The target was a DUF5069 domain-containing protein from Nitrospinaceae, possibly a single domain of it.

Target sequence: MQEVLDLNIRNPRQPRDSWAGMVWIPRMADKARAARVGTLGEFMYPCPMDKIILGCLKLDAGKFGDLAEKLSDEELSSWFQDHLKNAPENEIEKANQALLTKQPDTPEKWEKFYAIRDELAPDRTDINTWAALIELEENQA

Starting minibinder sequence: EEEMIMNIRTERGGKTYTYDIRIREDKDGNLTFEVISNDPERAAVLKEKVARLLRADPDIAPFEFRKMFREFEDEMDQ

Here is the predicted structure of the unmutated complex.
Amino acid sequence: MQEVLDLNIRNPRQPRDSWAGMVWIPRMADKARAARVGTLGEFMYPCPMDKIILGCLKLDAGKFGDLAEKLSDEELSSWFQDHLKNAPENEIEKANQALLTKQPDTPEKWEKFYAIRDELAPDRTDINTWAALIELEENQA
Amino acid sequence: EEEMIMNIRTERGGKTYTYDIRIREDKDGNLTFEVISNDPERAAVLKEKVARLLRADPDIAPFEFRKMFREFEDEMDQ
């Protein structure tokens, strides 16, 4: 029996947490479960980063949510080990890089990115990916 | 055909407020959304703010929503 986090008062698991070698999946499961019971808080499901991973998994947000609602973490992790067992090794790493290195792709998006980062921690000029910005925000709480 | 969900619960001034936001995009790219709250005035104000925010860049919308939402709640407390 899998407990569902109340994301009004807690953060989901970190972007880099992984199942079956692919990042983000534990975080996405936390969000999908919370959405089903009305405790998603200010998080969004699916968000743009969820869609990247869902595309790599060849699942839509509804199907992923059904799996996460029905299965425990242990069962869900095993399900993904089986789901990805025939995936080429480089496809999992490609998904991880797509997620972890995603950046703003226009000057306007960069300006908005920097405004957010500078409000949170203006001295952290080493942060330049969406995943790192999420980590910055959630580890300061 | 995806539906984006947010469901928020806050406590302000000893009262619990709930907000459910659902945003749908049809196959033509048209956005529709609903904002439901246990406080009708808050629902109406938030709906207007969400409408303006939906024209924002999807990549940063989660960060912009949280900023807007916190300002919205401070405004309603006044």
């Amino acid at each position: 029996m899998q407990e569902v986090l109340d994301l009004n008062i807690r953060n989901p698991r970190q972007p880099r947490d992984s199942w079956a070698g692919m990042v983000w999946i534990p975080r996405m499961a936390d969000k999908a479960r919370a959405a089903r019971v009305g405790t998603l808080g200010e998080f969004m499901y699916p968000c743009p980063m969820d869609k990247i991973i869902l595309g790599c998994l060849k699942l839509d947000a509804g199907k992923f949510g059904d799996l996460a609602e029905k299965l425990s973490d242990e069962e869900l992790s095993s399900w993904f080990q089986d789901h990805l067992k025939n995936a080429p090794e480089n496809e999992i790493e490609k998904a991880n890089q797509a997620l972890l290195t995603k950046q703003p792709d226009t000057p306007e998006k960069w300006e908005k990115f920097y405004a957010i980062r500078d409000e949170l921690a203006p001295d952290r000029t080493d942060i330049n990916t969406w995943a790192a910005l999420i980590e910055l925000e959630e580890n300061q709480a | 055909e995806e539906e984006m969900i947010m469901n928020i619960r806050t406590e302000r001034g000893g009262k619990t407020y709930t907000y459910d936001i659902r945003i749908r995009e049809d196959k033509d790219g048209n956005l529709t959304f609903e904002v439901i709250s246990n406080d009708p005035e808050r629902a109406a104000v938030l709906k207007e703010k969400v409408a303006r925010l939906l024209r924002a860049d999807p990549d940063i919308a989660p960060f912009e929503f949280r900023k807007m939402f916190r300002e919205f709640e401070d405004e309603m407390d006044q």

All structures and binding outcomes described here were computed, and none was measured.

The first candidate changed the binder's Met6 to His, Ile60 to Leu and Phe65 to His. With these swaps applied, predicted binding went down. In the starting design, Met6 and Phe65 had both rested against the target's Met44, while Ile60 had lain against the target's Lys112 and Trp130. The candidate could not be placed reliably on the target, so its new contacts were unknown. Two polar histidines may have made poor neighbours for a methionine, but the swaps could not be judged separately.

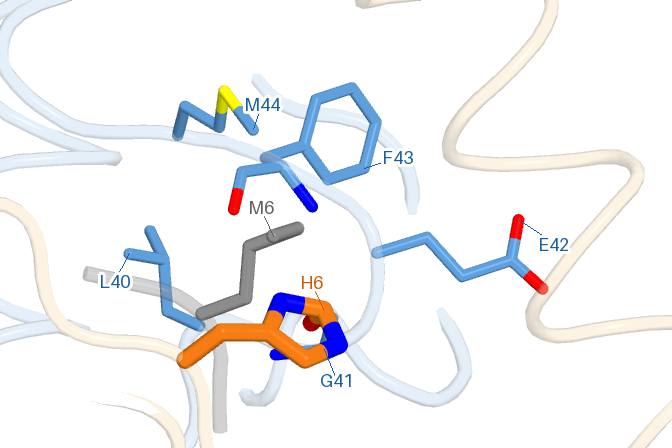
Met6 to His is shown near target residues Leu40 to Met44, with the old side chain gray, the new one orange and the target's residues blue. These views use one predicted model apiece and draw its polar contacts as dashes; the description keeps to bonds found in a majority of the models.

Introducing Ile60 to Pro, Ala61 to Glu and Glu64 to Leu into the starting binder increased its predicted affinity. In the binder's loop, Pro60 gave up the isoleucine's contacts and only grazed the target. Glu61, however, reached much further than alanine had, lying against the target's Pro48 and Trp130 and forming a salt bridge with its Lys102. In the binder's second helix, Leu64 settled against the target's Lys112, which the glutamate had only brushed. The new charge pair was a plausible contributor, though no swap was tested alone. All three were carried forward.

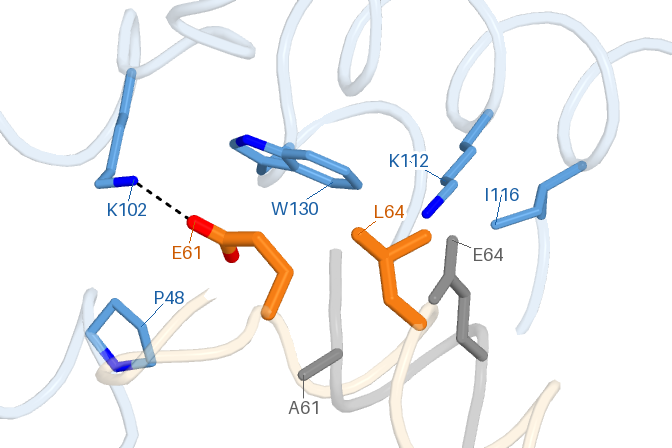
Ala61 to Glu and Glu64 to Leu are shown with the target's Pro48, Lys102, Lys112, Ile116 and Trp130.

Applied to the best design so far, Ile5 to Phe, Met6 to Trp and Glu61 to Tyr disfavored binding in the prediction. In the binder's first strand, Phe5 touched the target's Ala35 and Leu40 but lacked the backbone hydrogen bond that Ile5 had made with the target's Tyr45. Trp6 found the same partners as the methionine. Tyr61 added contact with the target's Met49 but could not keep the salt bridge to Lys102. The added bulk apparently did not repay the lost polar interactions, and the swaps were dropped.

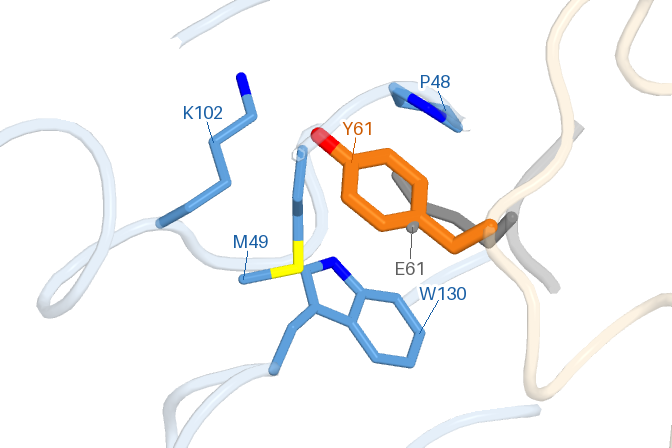
Glu61 to Tyr is shown with the target's Pro48, Met49, Lys102 and Trp130.

Against the target, the Phe63 to Ser variant was predicted to perform far better than the best design so far. The phenylalanine, in the binder's second helix, had lain against the target's Ile116, Trp130, Leu133, Ile134 and Glu137. Serine kept the contact with Trp130 and made a hydrogen bond to Glu137. Its neighbours gained as well: the binder's Pro62 met the target's Met49, Arg66 paired with the target's Glu138, and Lys67 reached the target's Ile116. Although the ring had seemed well suited to a largely hydrophobic patch, it may have kept the helix from seating closely. This lone swap earned the credit and was kept.

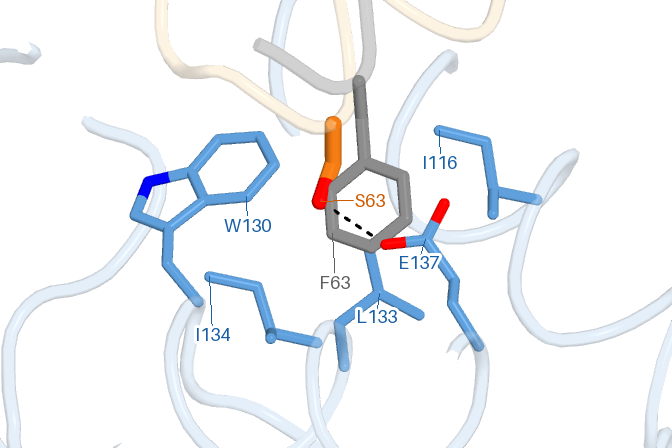
Phe63 to Ser is shown with the target's Ile116, Trp130, Leu133, Ile134 and Glu137.

Together, Pro60 to Met, Leu64 to Phe and Phe69 to Gln probably impaired binding, and the computed loss was large. Met60 leaned on the target's Met44, Phe64 extended the leucine's contacts to the target's Lys109 and Ile116, and Gln69 stayed against the target's Glu42. Elsewhere, the binder's Ile8 came away from the target's Gly41 and Glu42. The larger side chains may have displaced the binder, but the contacts did not clearly explain so steep a fall. The candidate was set aside.

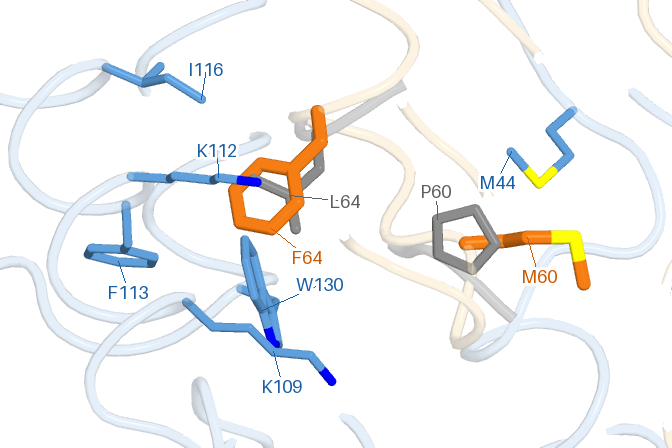
Leu64 to Phe and Pro60 to Met are shown with the target's Met44, Lys109, Lys112, Ile116 and Trp130.

The predicted verdict on Glu2 to Phe, Arg9 to Ile and Glu61 to Tyr was much weaker binding. Phe2 lay against the target's Lys51, where the glutamate had made little contact of any kind. Ile9 retained the backbone hydrogen bond to the target's Asn8 but lost the arginine's salt bridge with the target's Asp6. Tyr61 again traded the Lys102 salt bridge for broader packing. Losing charge pairs on both strand and loop was a likely cause, and nothing was kept.

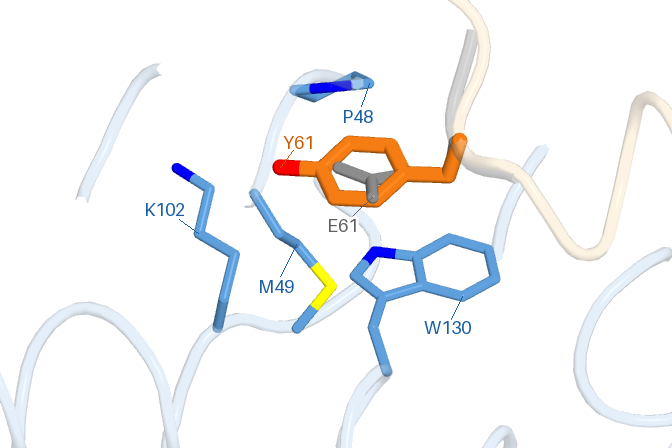
Glu61 to Tyr is shown among the target's Pro48, Met49, Lys102 and Trp130.

When Glu2 to Arg, Glu3 to Arg and Arg66 to Met were applied, modelled binding fell. The first two positions had little contact with the target before or after. The binder's Arg66, by contrast, had formed salt bridges with the target's Glu42, Glu137 and Glu138, despite lying near the target's like-charged Arg27. Methionine merely rested on Glu42, and the binder's Arg9 also lost its bonds to the target's Asp6 and Asn8. The acidic cluster seemed to call for a positive partner, and the best design so far stood.

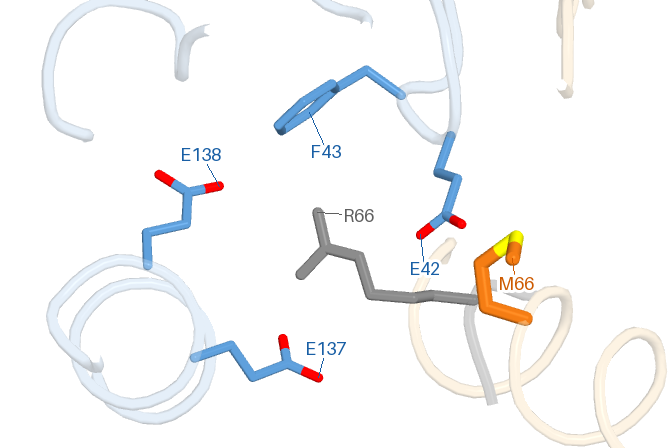
Arg66 to Met is shown with the target's Glu42, Phe43, Glu137 and Glu138.

Introducing Met4 to Arg, Pro62 to Glu and Leu64 to Thr raised the binder's predicted affinity. Pro62, early in the second helix, had offered only nonpolar contact to the target's Met44, Cys47 and Met49. Glu62 formed salt bridges with the target's Arg27 and Lys31, hydrogen-bonded to the backbone of Met44 and lay against Phe43, although it also approached the target's Asp50. Arg4 kept the methionine's contacts with the target's Met44 and Pro46 while sitting near the positive Lys51, and Thr64 largely withdrew from the surface. The contacts pointed to Glu62 as the likeliest source of the gain. All three swaps were carried forward.

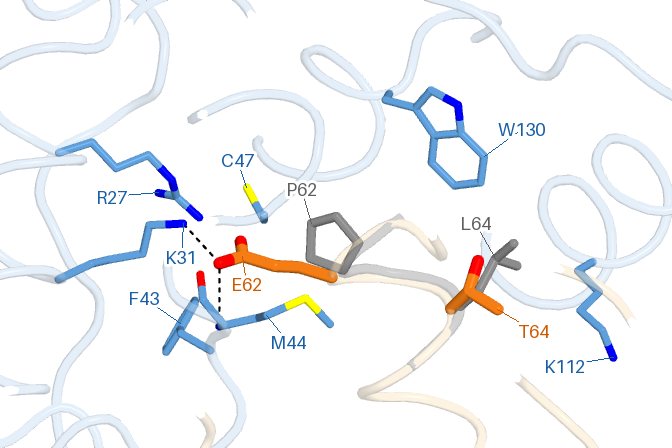
Pro62 to Glu and Leu64 to Thr are shown with the target's Arg27, Lys31, Phe43, Met44, Cys47, Lys112 and Trp130.

Applied to the best design so far, Lys67 to Tyr was binding-neutral in the prediction. The lysine had touched the target's Ile116 and paired with its Glu119. Tyrosine kept Ile116 and exchanged the salt bridge for contact with the target's Lys112. The two kinds of interaction appeared about equally useful here, and lysine was retained.

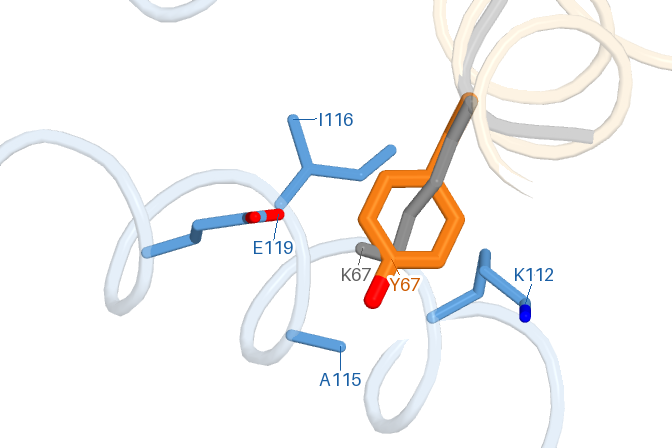
Lys67 to Tyr is shown with the target's Lys112, Ala115, Ile116 and Glu119.

The variant combining Glu34 to Ser, Lys49 to Ala and Lys67 to Tyr was predicted to perform on par with the best design so far. Binder positions 34, in the third strand, and 49, in the first helix, had no lasting contact with the target in either form. Tyr67 made the same exchange as before. The distant swaps apparently added nothing, and the candidate was not adopted.

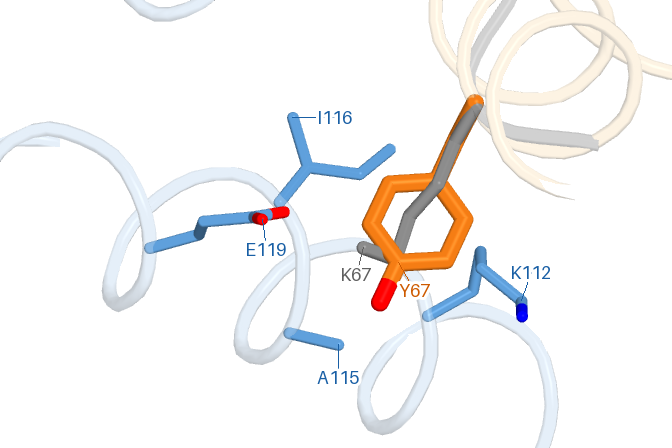
Lys67 to Tyr is shown beside the target's Lys112, Ala115, Ile116 and Glu119.

Arg4 to Lys, Asn7 to Met and Pro60 to Ile probably made no difference to predicted binding as a group. Lys4 remained against the target's Met44 and hydrogen-bonded to the backbone of its Pro46. Met7 lost the asparagine's hydrogen bonds to the backbone of the target's Thr39 and Leu40, but gained contact with Ala35 and preserved the backbone pairing with Gly41. Ile60 reached the target's Met44. Gains and losses may have cancelled, and the design stayed as it was.

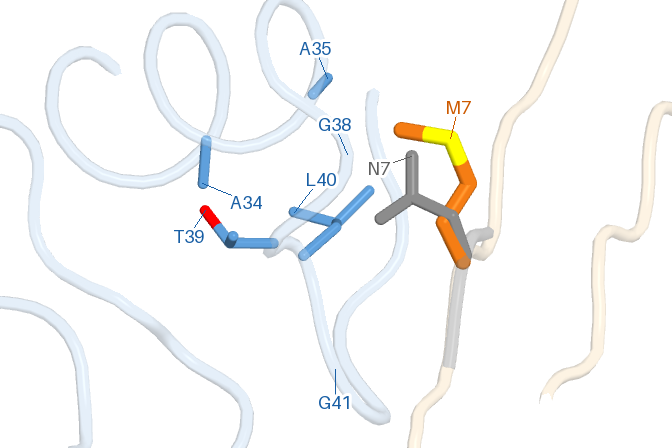
Asn7 to Met is shown with the target's Ala34, Ala35 and Gly38 to Gly41.

For Lys49 to Ala alone, the computed verdict was steady binding. Neither side chain engaged the target, which fitted the earlier result at this position. A few contacts shifted elsewhere without affecting the outcome, and the swap was not kept.

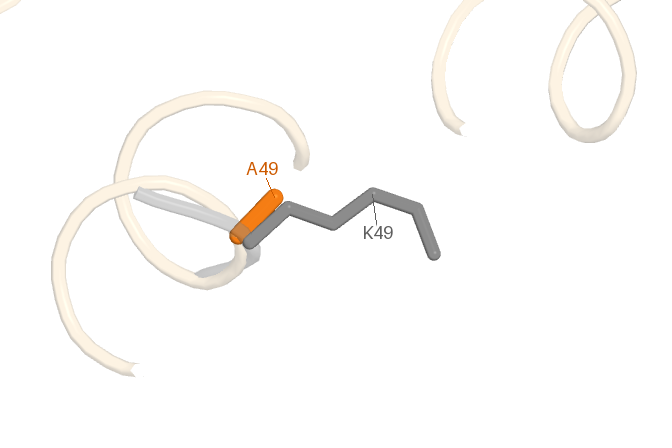
Lys49 to Ala is shown, with no target residue close enough to be drawn.

With Asn7 to His, Glu62 to Tyr and Arg70 to Asn applied, predicted binding dropped sharply. Tyr62 lay against the target's Glu42, Phe43 and Ile134, without the glutamate's salt bridges to Arg27 and Lys31 or its hydrogen bond to Met44. His7 kept only the backbone pairing with the target's Gly41 and contact with Gly38, and Asn70 lost the arginine's salt bridge with Glu42. Because position 7 had already shed its side-chain hydrogen bonds in a neutral candidate, suspicion fell more on the lost charges. The swaps were discarded.

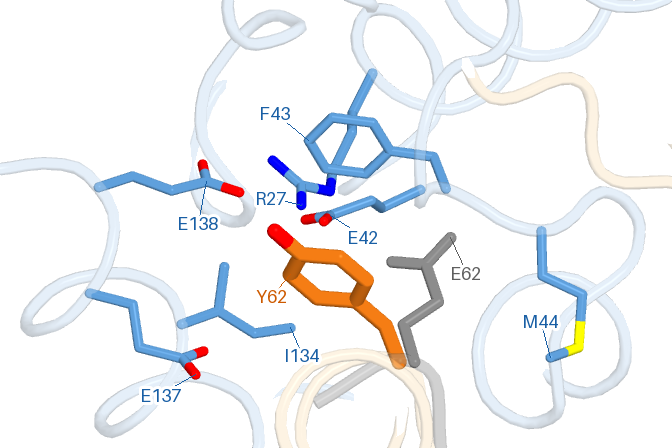
Glu62 to Tyr is shown with the target's Arg27, Glu42, Phe43, Met44, Ile134, Glu137 and Glu138.

Introducing Arg9 to Gly, Glu61 to Leu and Phe65 to Lys greatly decreased the expected affinity. No dependable bound arrangement emerged, so new contacts could not be described. The swaps removed the side chains that had paired with the target's Asp6 and Lys102, and put a charge where a ring had covered the target's Met44. Any of these changes could have contributed, and none was kept.

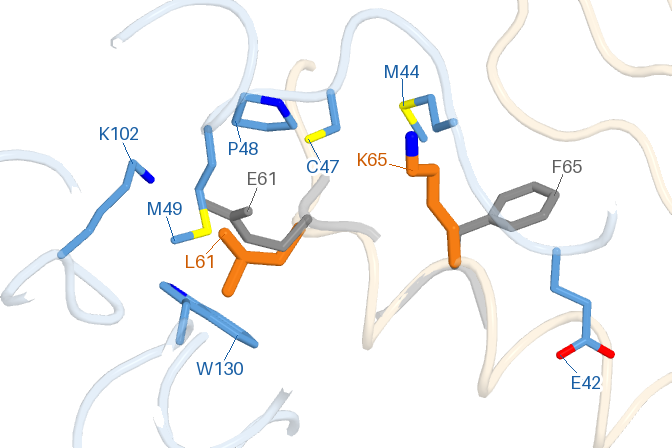
Glu61 to Leu and Phe65 to Lys are shown, laid onto the earlier design's pose, with the target's Glu42, Met44, Pro48, Lys102 and Trp130.

Applied alone to the best design so far, Glu62 to Ala disfavored binding in the model. Alanine only skimmed the target's Met44 and Cys47, leaving Arg27, Lys31 and the Met44 backbone without their partner. This isolated the value of the glutamate and supported the view that its charge and reach had driven the earlier gain. Glu62 stayed.

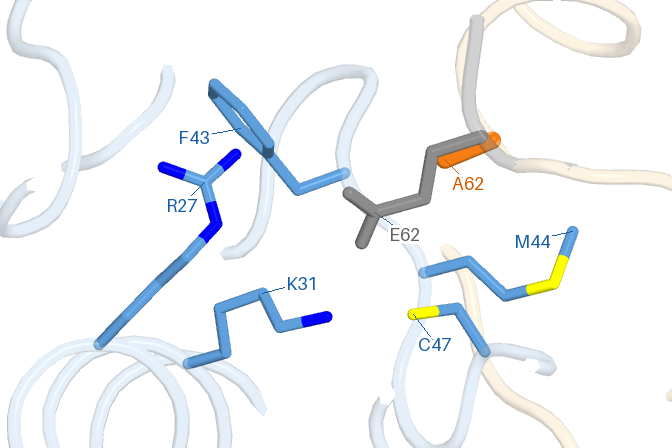
Glu62 to Ala is shown with the target's Arg27, Lys31, Phe43, Met44 and Cys47.

The variant with Asp57 to Glu, Pro60 to Tyr and Arg70 to Ala was predicted to perform about as well as the best design so far. Glu57 still touched the target's Lys109 but lost the salt bridge, which the binder's Asp59 took up. Tyr60 rested on the target's Met44, and Ala70 let go of the target's Glu42. The Arg70 salt bridge thus appeared dispensable in this setting, which made Glu62 to Tyr the stronger suspect in the earlier steep loss. The candidate was not adopted.

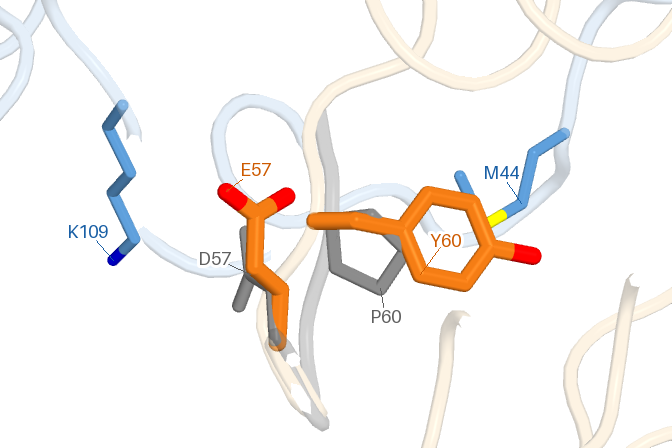
Asp57 to Glu and Pro60 to Tyr are shown with the target's Met44 and Lys109.

The best design overall differed from the start by Met4 to Arg, Ile60 to Pro, Ala61 to Glu, Pro62 to Glu, Phe63 to Ser and Glu64 to Thr. It was predicted to bind far better, with a confidently modelled interface.

Final sequence: EEERIMNIRTERGGKTYTYDIRIREDKDGNLTFEVISNDPERAAVLKEKVARLLRADPDPEESTFRKMFREFEDEMDQ

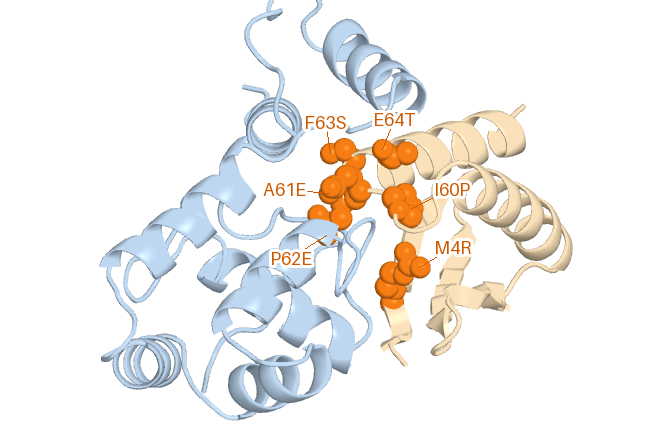
The whole final complex is shown with the target pale blue, the binder pale orange and the side chains that differ from the start as orange spheres.

The predictions favored a binder whose first strand paired with the target's backbone at Gly41 and Tyr45, and whose loop and second helix supplied well-placed polar groups. The firmest evidence, from single swaps, was for a small polar serine at binder position 63, beside the target's Trp130 and Glu137, and a glutamate at 62, facing the target's Arg27 and Lys31. Combined swaps suggested keeping the binder's Glu61 for the target's Lys102, Arg66 for the acidic cluster of Glu42, Glu137 and Glu138, and Arg9 for Asp6. They also suggested nonpolar side chains at binder positions 6 and 65, over the target's Met44. Binder positions 49 and 67 tolerated the swaps tried, as did 4, 7, 34, 57, 60 and 70 in some combinations. The changes to avoid were a bulky ring at 63, the removal of the central charge pairs, and polar groups in place of the cover over Met44, since a wider spread of hydrophobic contact did not by itself bring stronger predicted binding.